The target was a DNA-binding response regulator from Micrococcales, possibly just one domain of it, with this sequence: MNPHLQLPALSERETEVLQQLGRGKSNAEIAHALHLAPGTVKIHLGSIMAKWDVRDRVQVVLLAAKAGLIRLS

The starting binder was a 126-residue nanobody: DVQLVESGGGLVQAGGSLRLSCAASGFTFSDYFMYWGRQAPGKGREWVSGISYRGKWTAYASSVKGRFTISRDNAKNTLYLQMNNLKPEDTALYYCVKFAELKISSGGELSLYDYWGQGTQVTVSS

Predicted starting complex, target first:
């Protein structure tokens, strides 16, 4: 991976959402796994996108994988 | 589809400055994290600097921090690298790089793929 990426820190909940997102889960699947409302998952995903200045959830996953925060199969 | 065309390289004396440009096409430039890489003679490719899609954060390799400035103009689909106080060690082929996309290989597996341009040569004489 690319260790030169120094991404802004995520909250514990945002990190949990990120890990589930990296497993290819939908917002509904993430909500179920983390015992959250689907709207709450959307809020956390939006917060990650704002913190990391990325446009969409695919870019979140790609950046996280490049930074070594998640693994792609 | 994806085209990245670097320009602005050349021969410059140590201490001098150059500004590199990268004209991007074949994708929605404003949606993507972009970066510059370089390759010195006899060395592998090295990450130099990156910038988020709206430019809210930037990052630099320690070897160039304080001397190089990355920027972008999303209206012009152009990535820039301002290089000041150049050193002979900065001599390299400089590449514009579009941040990764997920690709499905012919075997059906997902992979990350960065797109690299042709590069522009920077040569710094002492």
């Amino acid at each position: 991976m690319n260790p030169h990426l120094q991404l802004p820190a995520l909250s514990e909940r945002e990190t949990e959402v990120l890990q589930q997102l990296g497993r290819g889960k939908s917002n509904a699947e993430i909500a179920h796994a983390l015992h959250l409302a689907p709207g709450t998952v959307k809020i956390h995903l939006g917060s990650i996108m704002a913190k990391w200045d990325v446009r969409d959830r695919v870019q979140v996953v790609l950046l996280a994988a490049k930074a070594g925060l998640i693994r792609l199969s | 589809d994806v085209q990245l065309v670097e320009s602005g390289g050349g021969l410059v004396q140590a201490g001098g400055s150059l500004r590199l440009s990268c004209a991007a096409s074949g994708f929605t430039f404003s949606d993507y994290f972009m970066y510059w890489g370089r390759q010195a003679p006899g060395k592998g490719r090295e990450w130099v600097s990156g910038i988020s899609y709206r430019g809210k954060w930037t990052a630099y390799a320690s070897s160039v921090k304080g001397r190089f400035t990355i920027s972008r103009d999303n209206a012009k689909n152009t990535l820039y690298l301002q290089m000041n106080n150049l050193k002979p060690e900065d001599t390299a082929l400089y590449y514009c790089v579009k941040f990764a996309e997920l690709k499905i290989s012919s075997g059906g597996e997902l992979s990350l793929y960065d797109y690299w341009g042709q590069g522009t040569q920077v040569t710094v004489s002492s």

The site considered here was a surface of mixed chemistry. On the target it took in a stretch near the N-terminus (Asn2 to Pro8), Gly22 to Gly24, a loop from Asp53 to Arg55, helical residues on either side of that loop from Lys51 to Lys66, and the tail from Arg71 to Ser73. Residues are numbered sequentially along each chain, without an antibody numbering scheme.

Nothing was measured in a lab: all structures and all effects were computed. Each trial made its substitutions in the template, meaning the best design up to that point. The first template was the starting nanobody, which could not be placed on the target with confidence.

Trial 1 combined Ser52Lys in the binder's CDR2 with Asp114Ile in CDR3, and ranked worse. One substitution added a positive charge and the other removed a negative one. Neither design had a dependable position on the target, so no contact could explain the difference.

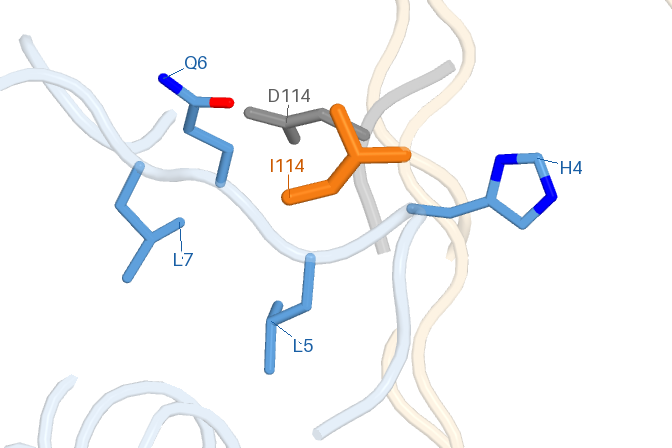
Asp114Ile near the target's His4 to Leu7, with the old binder laid onto the new pose, the old side chain gray, the new one orange and target residues blue. Only one of the repeated predictions is pictured each time, with dashes for its possible hydrogen bonds; a bond that most other predictions lack is treated as absent in the text.

In trial 2, Ser52Phe, Trp57Val and Ala59Arg, all in CDR2, were predicted to weaken binding. They redistributed bulk along the loop, enlarging two small residues and shrinking a large one. The binding mode remained uncertain.

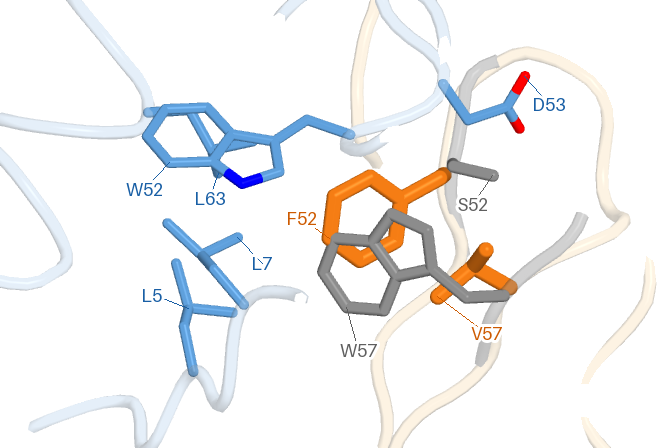
Ser52Phe and Trp57Val with the target's Leu5, Leu7, Trp52, Asp53 and Leu63.

Trial 3 paired Ser52Arg with Trp57Val, and predicted affinity was lower. Again no reliable complex emerged. Every trial so far had enlarged the binder's Ser52, but always alongside other substitutions, so this was only a hint that the position lacked room.

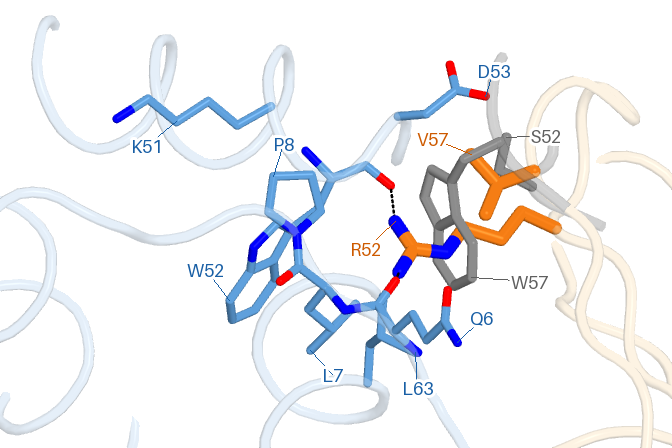
Ser52Arg and Trp57Val with target residues including Leu7, Pro8, Trp52 and Asp53.

Arg54Glu in CDR2, with Glu101Phe and Asp114Ser in CDR3, made up trial 4 and was predicted to be damaging. The set reversed one charge and removed two others, without settling the nanobody into a trustworthy position.

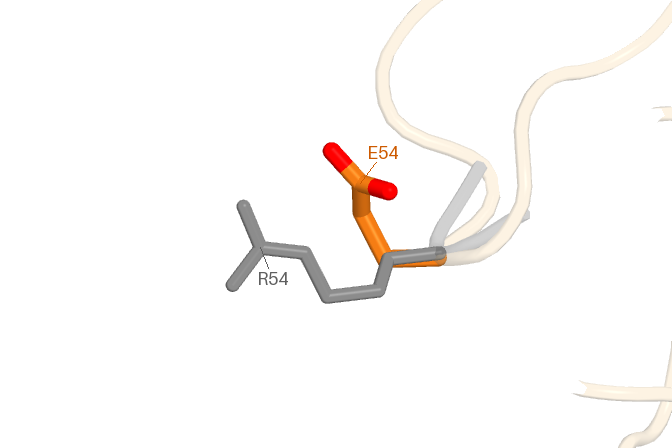
Arg54Glu, with the old binder laid onto the new pose and no target residue near enough to draw.

Trial 5 introduced Phe33Glu in CDR1, Tyr53Asn in CDR2 and Phe99Ile in CDR3; the design ranked worse. Removing three aromatic rings may have cost useful nonpolar surface, but the placement was too uncertain to tell.

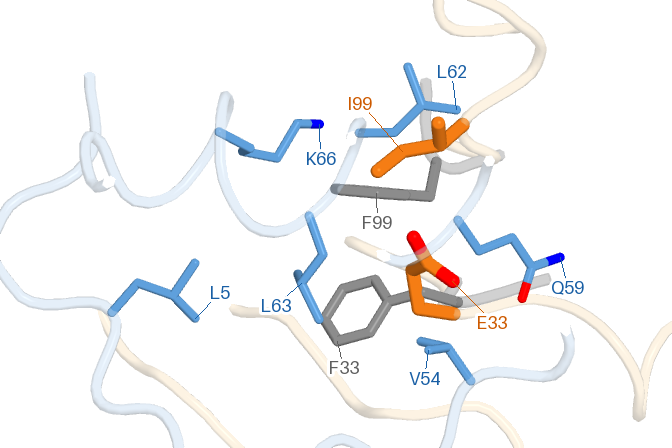
Phe99Ile and Phe33Glu with target residues including Gln59, Leu62, Leu63 and Lys66.

With Phe33Leu, Arg54Tyr and Phe99Leu in trial 6, predicted affinity decreased. The leucines preserved nonpolar character, while the tyrosine removed a positive charge from CDR2. There was still no credible interface to interpret, and the starting nanobody remained the template.

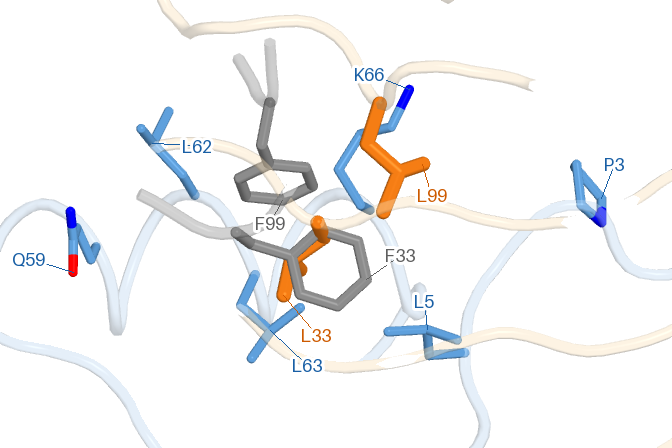
Phe99Leu and Phe33Leu with target residues including Leu5, Gln59, Leu62 and Leu63.

Trial 7 combined Phe99Leu with Ala100Gly in CDR3 and was predicted to strengthen binding greatly. A well-defined complex appeared. The binder's Leu99 nestled against the target's Gln59, Leu62, Leu63 and Lys66, while Gly100 only grazed Leu62. Leucine is a natural fit for such a helix face, where leucines and the carbon stems of longer side chains offer nonpolar surface.

Phe99Leu had also been present in trial 6, however, so it did not guarantee this result. Glycine may have given the loop the room or flexibility it needed, or the other substitutions in trial 6 may have masked a benefit. The pair was carried forward as the template.

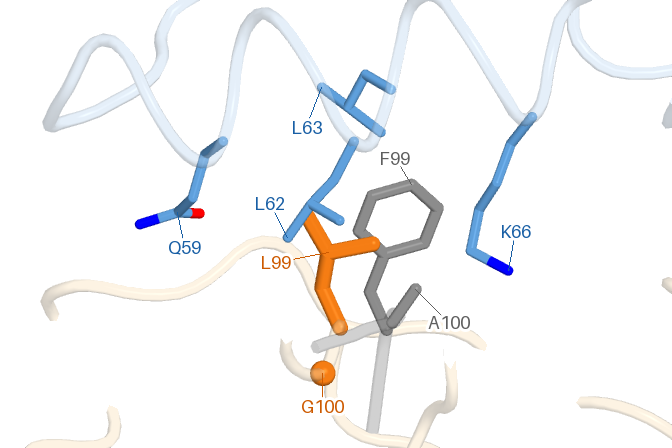
Phe99Leu and Ala100Gly with the target's Gln59, Leu62, Leu63 and Lys66.

In trial 8, Arg54Ser and Leu102Pro ranked far worse. The binder's Arg54 had formed a salt bridge and a backbone hydrogen bond with the target's Asp53. Serine kept the backbone bond but replaced the charge pairing with an ordinary hydrogen bond. In CDR3, Leu102 had rested on the target's Val61 and Leu62, whereas proline met Val58 and Leu62. The lost salt bridge and a stiffer CDR3 were both plausible causes.

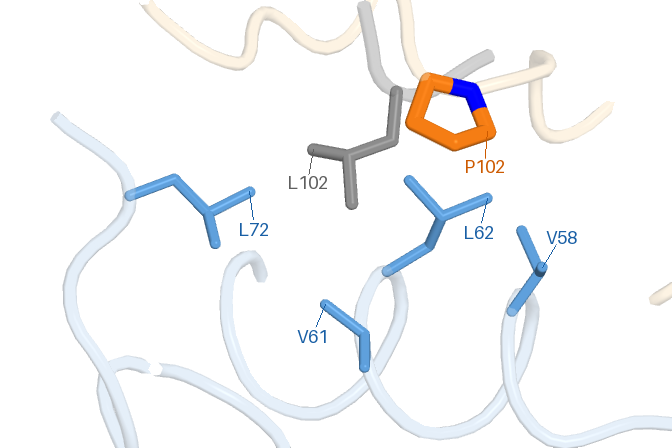
Leu102Pro with the target's Val58, Val61, Leu62 and Leu72.

Trial 9 tested Asp31Glu and Tyr35Asn in CDR1, and predicted affinity fell sharply. In the template, Asp31 had made a salt bridge to the target's Arg55 and a backbone hydrogen bond to its Gln59, while the binder's Tyr35 lay against the target's Lys66. The variant no longer had a reliable placement. Glutamate retained the charge, so its extra length or the loss of the tyrosine ring may have been responsible.

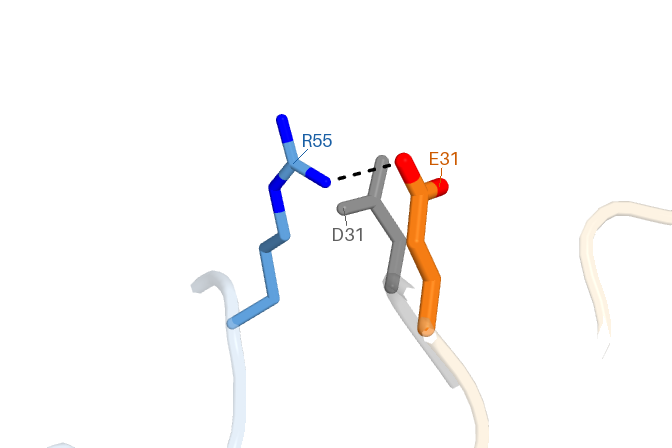
Asp31Glu with the target's Arg55.

Phe33Pro, Tyr53Arg and Leu112Pro, the substitutions of trial 10, were predicted to be severely damaging. The binder's Phe33 had lain against the target's Leu63 and made a backbone hydrogen bond to its Gln59. Proline, which has no amide hydrogen to donate, lost that bond and merely brushed both residues. In CDR3, position 112 exchanged contact with the target's Leu62 for contact with Lys66. The binder's new Arg53 gained a salt bridge to the target's Asp53, but this evidently could not rescue the combination.

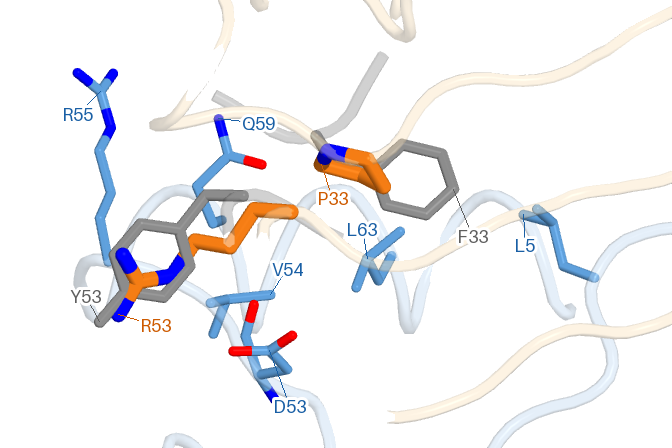
Tyr53Arg and Phe33Pro with target residues including Asp53, Val54, Gln59 and Leu63.

Trial 11 brought together Tyr32Asn, Arg54Lys and Leu110Arg, and was predicted to weaken binding. The binder's Tyr32 had leaned on the target's Gln59, which asparagine scarcely reached, and the binder's Asp31 and Leu99 also lost interactions with that glutamine. Lys54 stayed beside the target's Asp53 but formed no salt bridge, so keeping the charge did not keep the interaction. In CDR3, Arg110 made fuller contact with the target's Leu72 than leucine had.

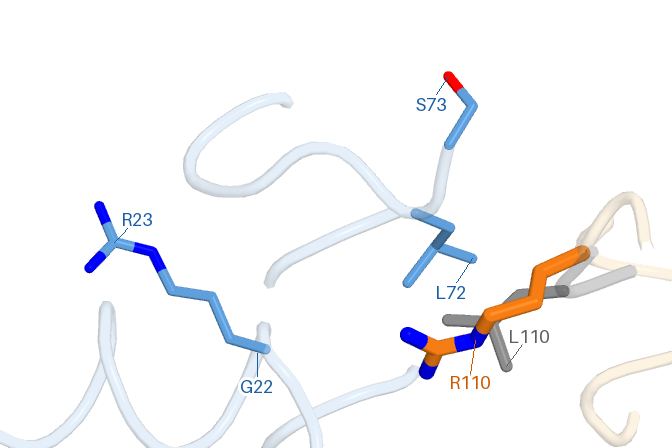
Leu110Arg with the target's Gly22, Arg23, Leu72 and Ser73.

Predicted affinity was lower in trial 12, which carried Gly100Ser and Glu101Tyr. Serine, like glycine, hardly met the target's Leu62. Tyrosine covered the target's Val58 and Leu62, where glutamate had only skimmed Leu62. Yet the binder's Asp31 and Phe33 both lost their backbone hydrogen bonds to the target's Gln59, and Leu99 lost its contact there. Added bulk in CDR3 may have bought local contact at the cost of the wider fit.

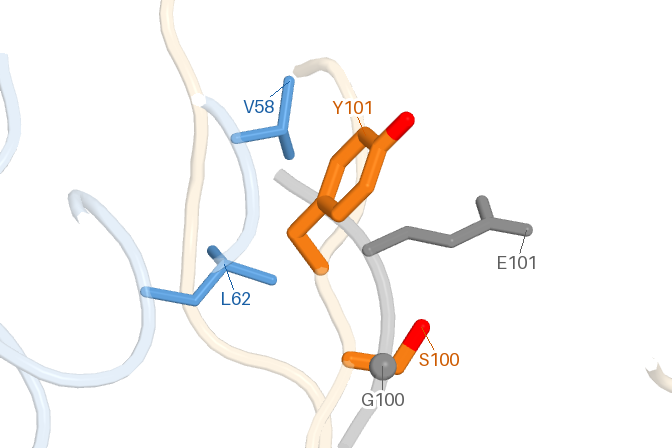
Glu101Tyr and Gly100Ser with the target's Val58 and Leu62.

Trial 13 made Ile104Tyr and Leu112Ile in CDR3, and ranked better. Position 104 had no persistent contact with the target before or after. Leu112 had met the target's Leu62, whereas isoleucine reached Leu62, Lys66 and Leu72, suggesting that its earlier branching suited this nonpolar patch. The binder's Trp57 also settled against the target's Trp52 and hydrogen-bonded to its backbone, although that had happened in trials 8 and 12 too. Ile112 offered the more direct explanation, but it was not tested alone. Both substitutions entered the template.

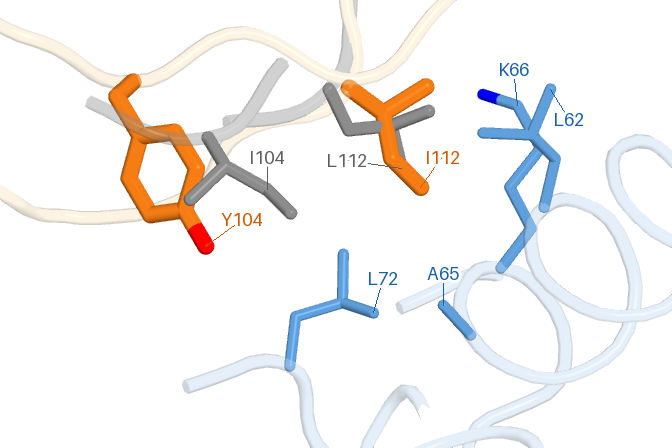
Leu112Ile and Ile104Tyr with the target's Leu62, Ala65, Lys66 and Leu72.

In trial 14, Tyr32Thr and Ser52Lys caused a large decrease in predicted affinity. The binder's Ser52 had sat against the target's Asp53 and hydrogen-bonded to it, while Tyr32 had rested on the target's Gln59. After the substitutions, the complex was no longer confidently modelled. Lysine might seem a good partner for aspartate, but it was probably too long for a place that serine already filled.

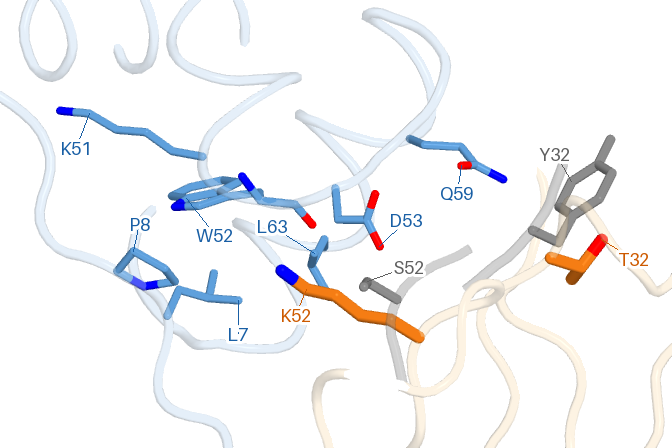
Ser52Lys and Tyr32Thr with target residues including Trp52, Asp53 and Gln59.

Trial 15 changed two neighbors in CDR2, Ser52Asn and Tyr53Gln, and ranked far worse. The binder's Tyr53 had spread over the target's Asp53, Val54 and Arg55, next to the hydrogen bond made by the serine. Both new amides could in principle form hydrogen bonds, yet the binding mode became uncertain. Shape may have mattered more here than polarity.

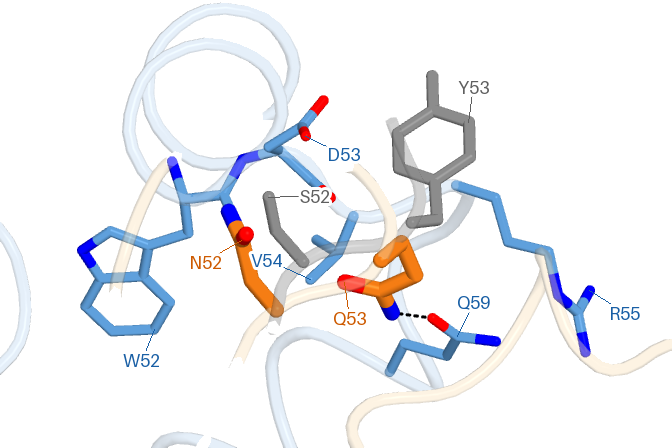
Tyr53Gln and Ser52Asn with target residues including Trp52, Asp53, Val54 and Arg55.

Phe33Leu and Leu110Glu, in trial 16, were predicted to weaken binding substantially. The binder's Leu33 still met the target's Leu63, but the backbone hydrogen bond to Gln59 was gone. Leu110 had lain against the target's Leu72 in this template, and glutamate made no lasting contact, as might be expected of a carboxylate beside a leucine. The binder's Leu99 and Leu102 also lost the target's Leu63 and Leu72, respectively, so the nonpolar core seemed to loosen.

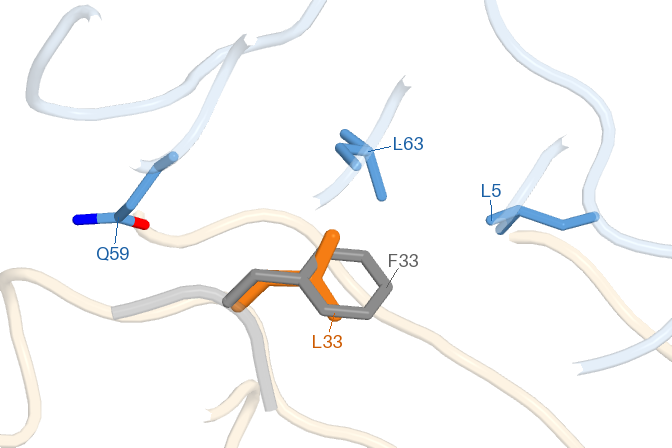
Phe33Leu with the target's Leu5, Gln59 and Leu63.

Trial 17 combined Tyr53Pro, Glu101Gly and Leu110Arg, and predicted affinity increased. The binder's Pro53 kept contact with the target's Asp53 and Val54 while giving up Arg55, and Gly101 lightly brushed the target's Val58 and Leu62. Arg110 maintained contact with the target's Leu72 and added a hydrogen bond to the backbone of its Gly22. Arginine can do both, having a carbon stem and a hydrogen-donating tip.

The same arginine had made no such bond in trial 11, so its value may have depended on its surroundings. The gain belonged to the three substitutions together, and came despite the binder's Lys56 losing a backbone hydrogen bond to the target's Asp53. All three were carried forward.

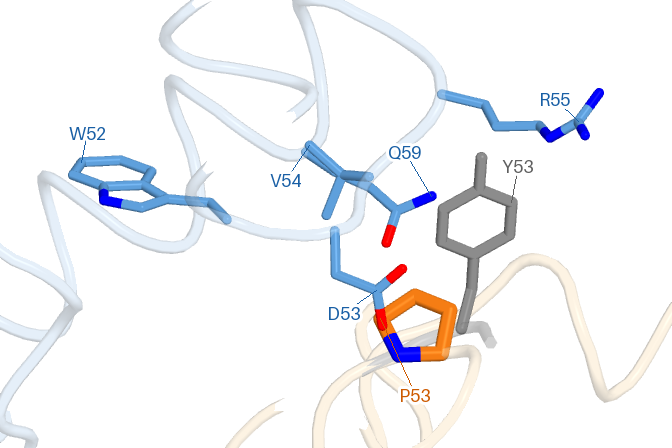
Tyr53Pro with the target's Trp52, Asp53, Val54, Arg55 and Gln59.

Trial 18 paired Tyr32Thr with Gly55Leu and was predicted to be damaging. The binder's Leu55, like the glycine before it, only skimmed the target's Asp53. Thr32 lost the tyrosine's contact with the target's Gln59, and the backbone hydrogen bonds from the binder's Asp31 and Phe33 to that residue disappeared. As in trial 11, this suggested that the ring helped seat CDR1.

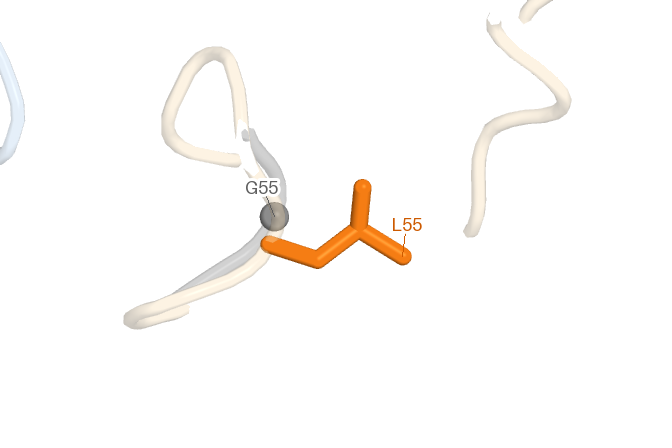
Gly55Leu, with no target residue close enough to be shown.

The best design overall was the one from trial 17. It carried Tyr53Pro, Phe99Leu, Ala100Gly, Glu101Gly, Ile104Tyr, Leu110Arg and Leu112Ile, ranked far better than the start, and had a confidently predicted interface.

Its sequence was: DVQLVESGGGLVQAGGSLRLSCAASGFTFSDYFMYWGRQAPGKGREWVSGISPRGKWTAYASSVKGRFTISRDNAKNTLYLQMNNLKPEDTALYYCVKLGGLKYSSGGERSIYDYWGQGTQVTVSS

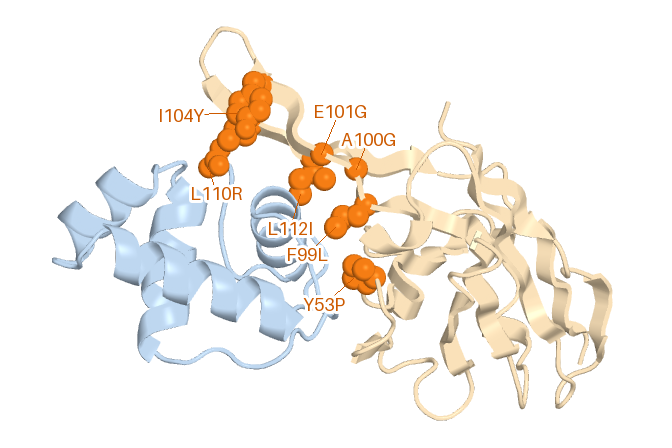
The whole final complex, with the target pale blue, the binder pale orange and side chains that differ from the start as orange spheres.

Against this target, the predictions favored aliphatic side chains at binder positions 99, 102 and 112, covering the patch formed by the target's Leu62, Leu63, Lys66 and Leu72, with glycines at 100 and 101. Around that core, the binder's Arg110 reached the target's Gly22 backbone, while Tyr35 and Asp114 held the target's Lys66 by a hydrogen bond and a salt bridge. In CDR1 they favored Asp31 followed by aromatic rings at 32 and 33, preserving the backbone hydrogen bonds to the target's Gln59. In CDR2 they favored a small serine at 52, a proline at 53 and an arginine at 54, gathered around the target's Asp53. The binder's Trp57 and framework Trp47 covered the target's N-terminal stretch, with Trp57 also meeting its Trp52.

Since substitutions always came in groups, the warnings were inferences too. The predictions disfavored designs that enlarged the binder's Ser52, replaced Arg54, removed CDR1 rings, added bulk at 100 and 101, put proline at 33, 102 or 112, or placed an acid at 110. Above all, they disfavored gaining a local contact while loosening the hold on the target's Gln59.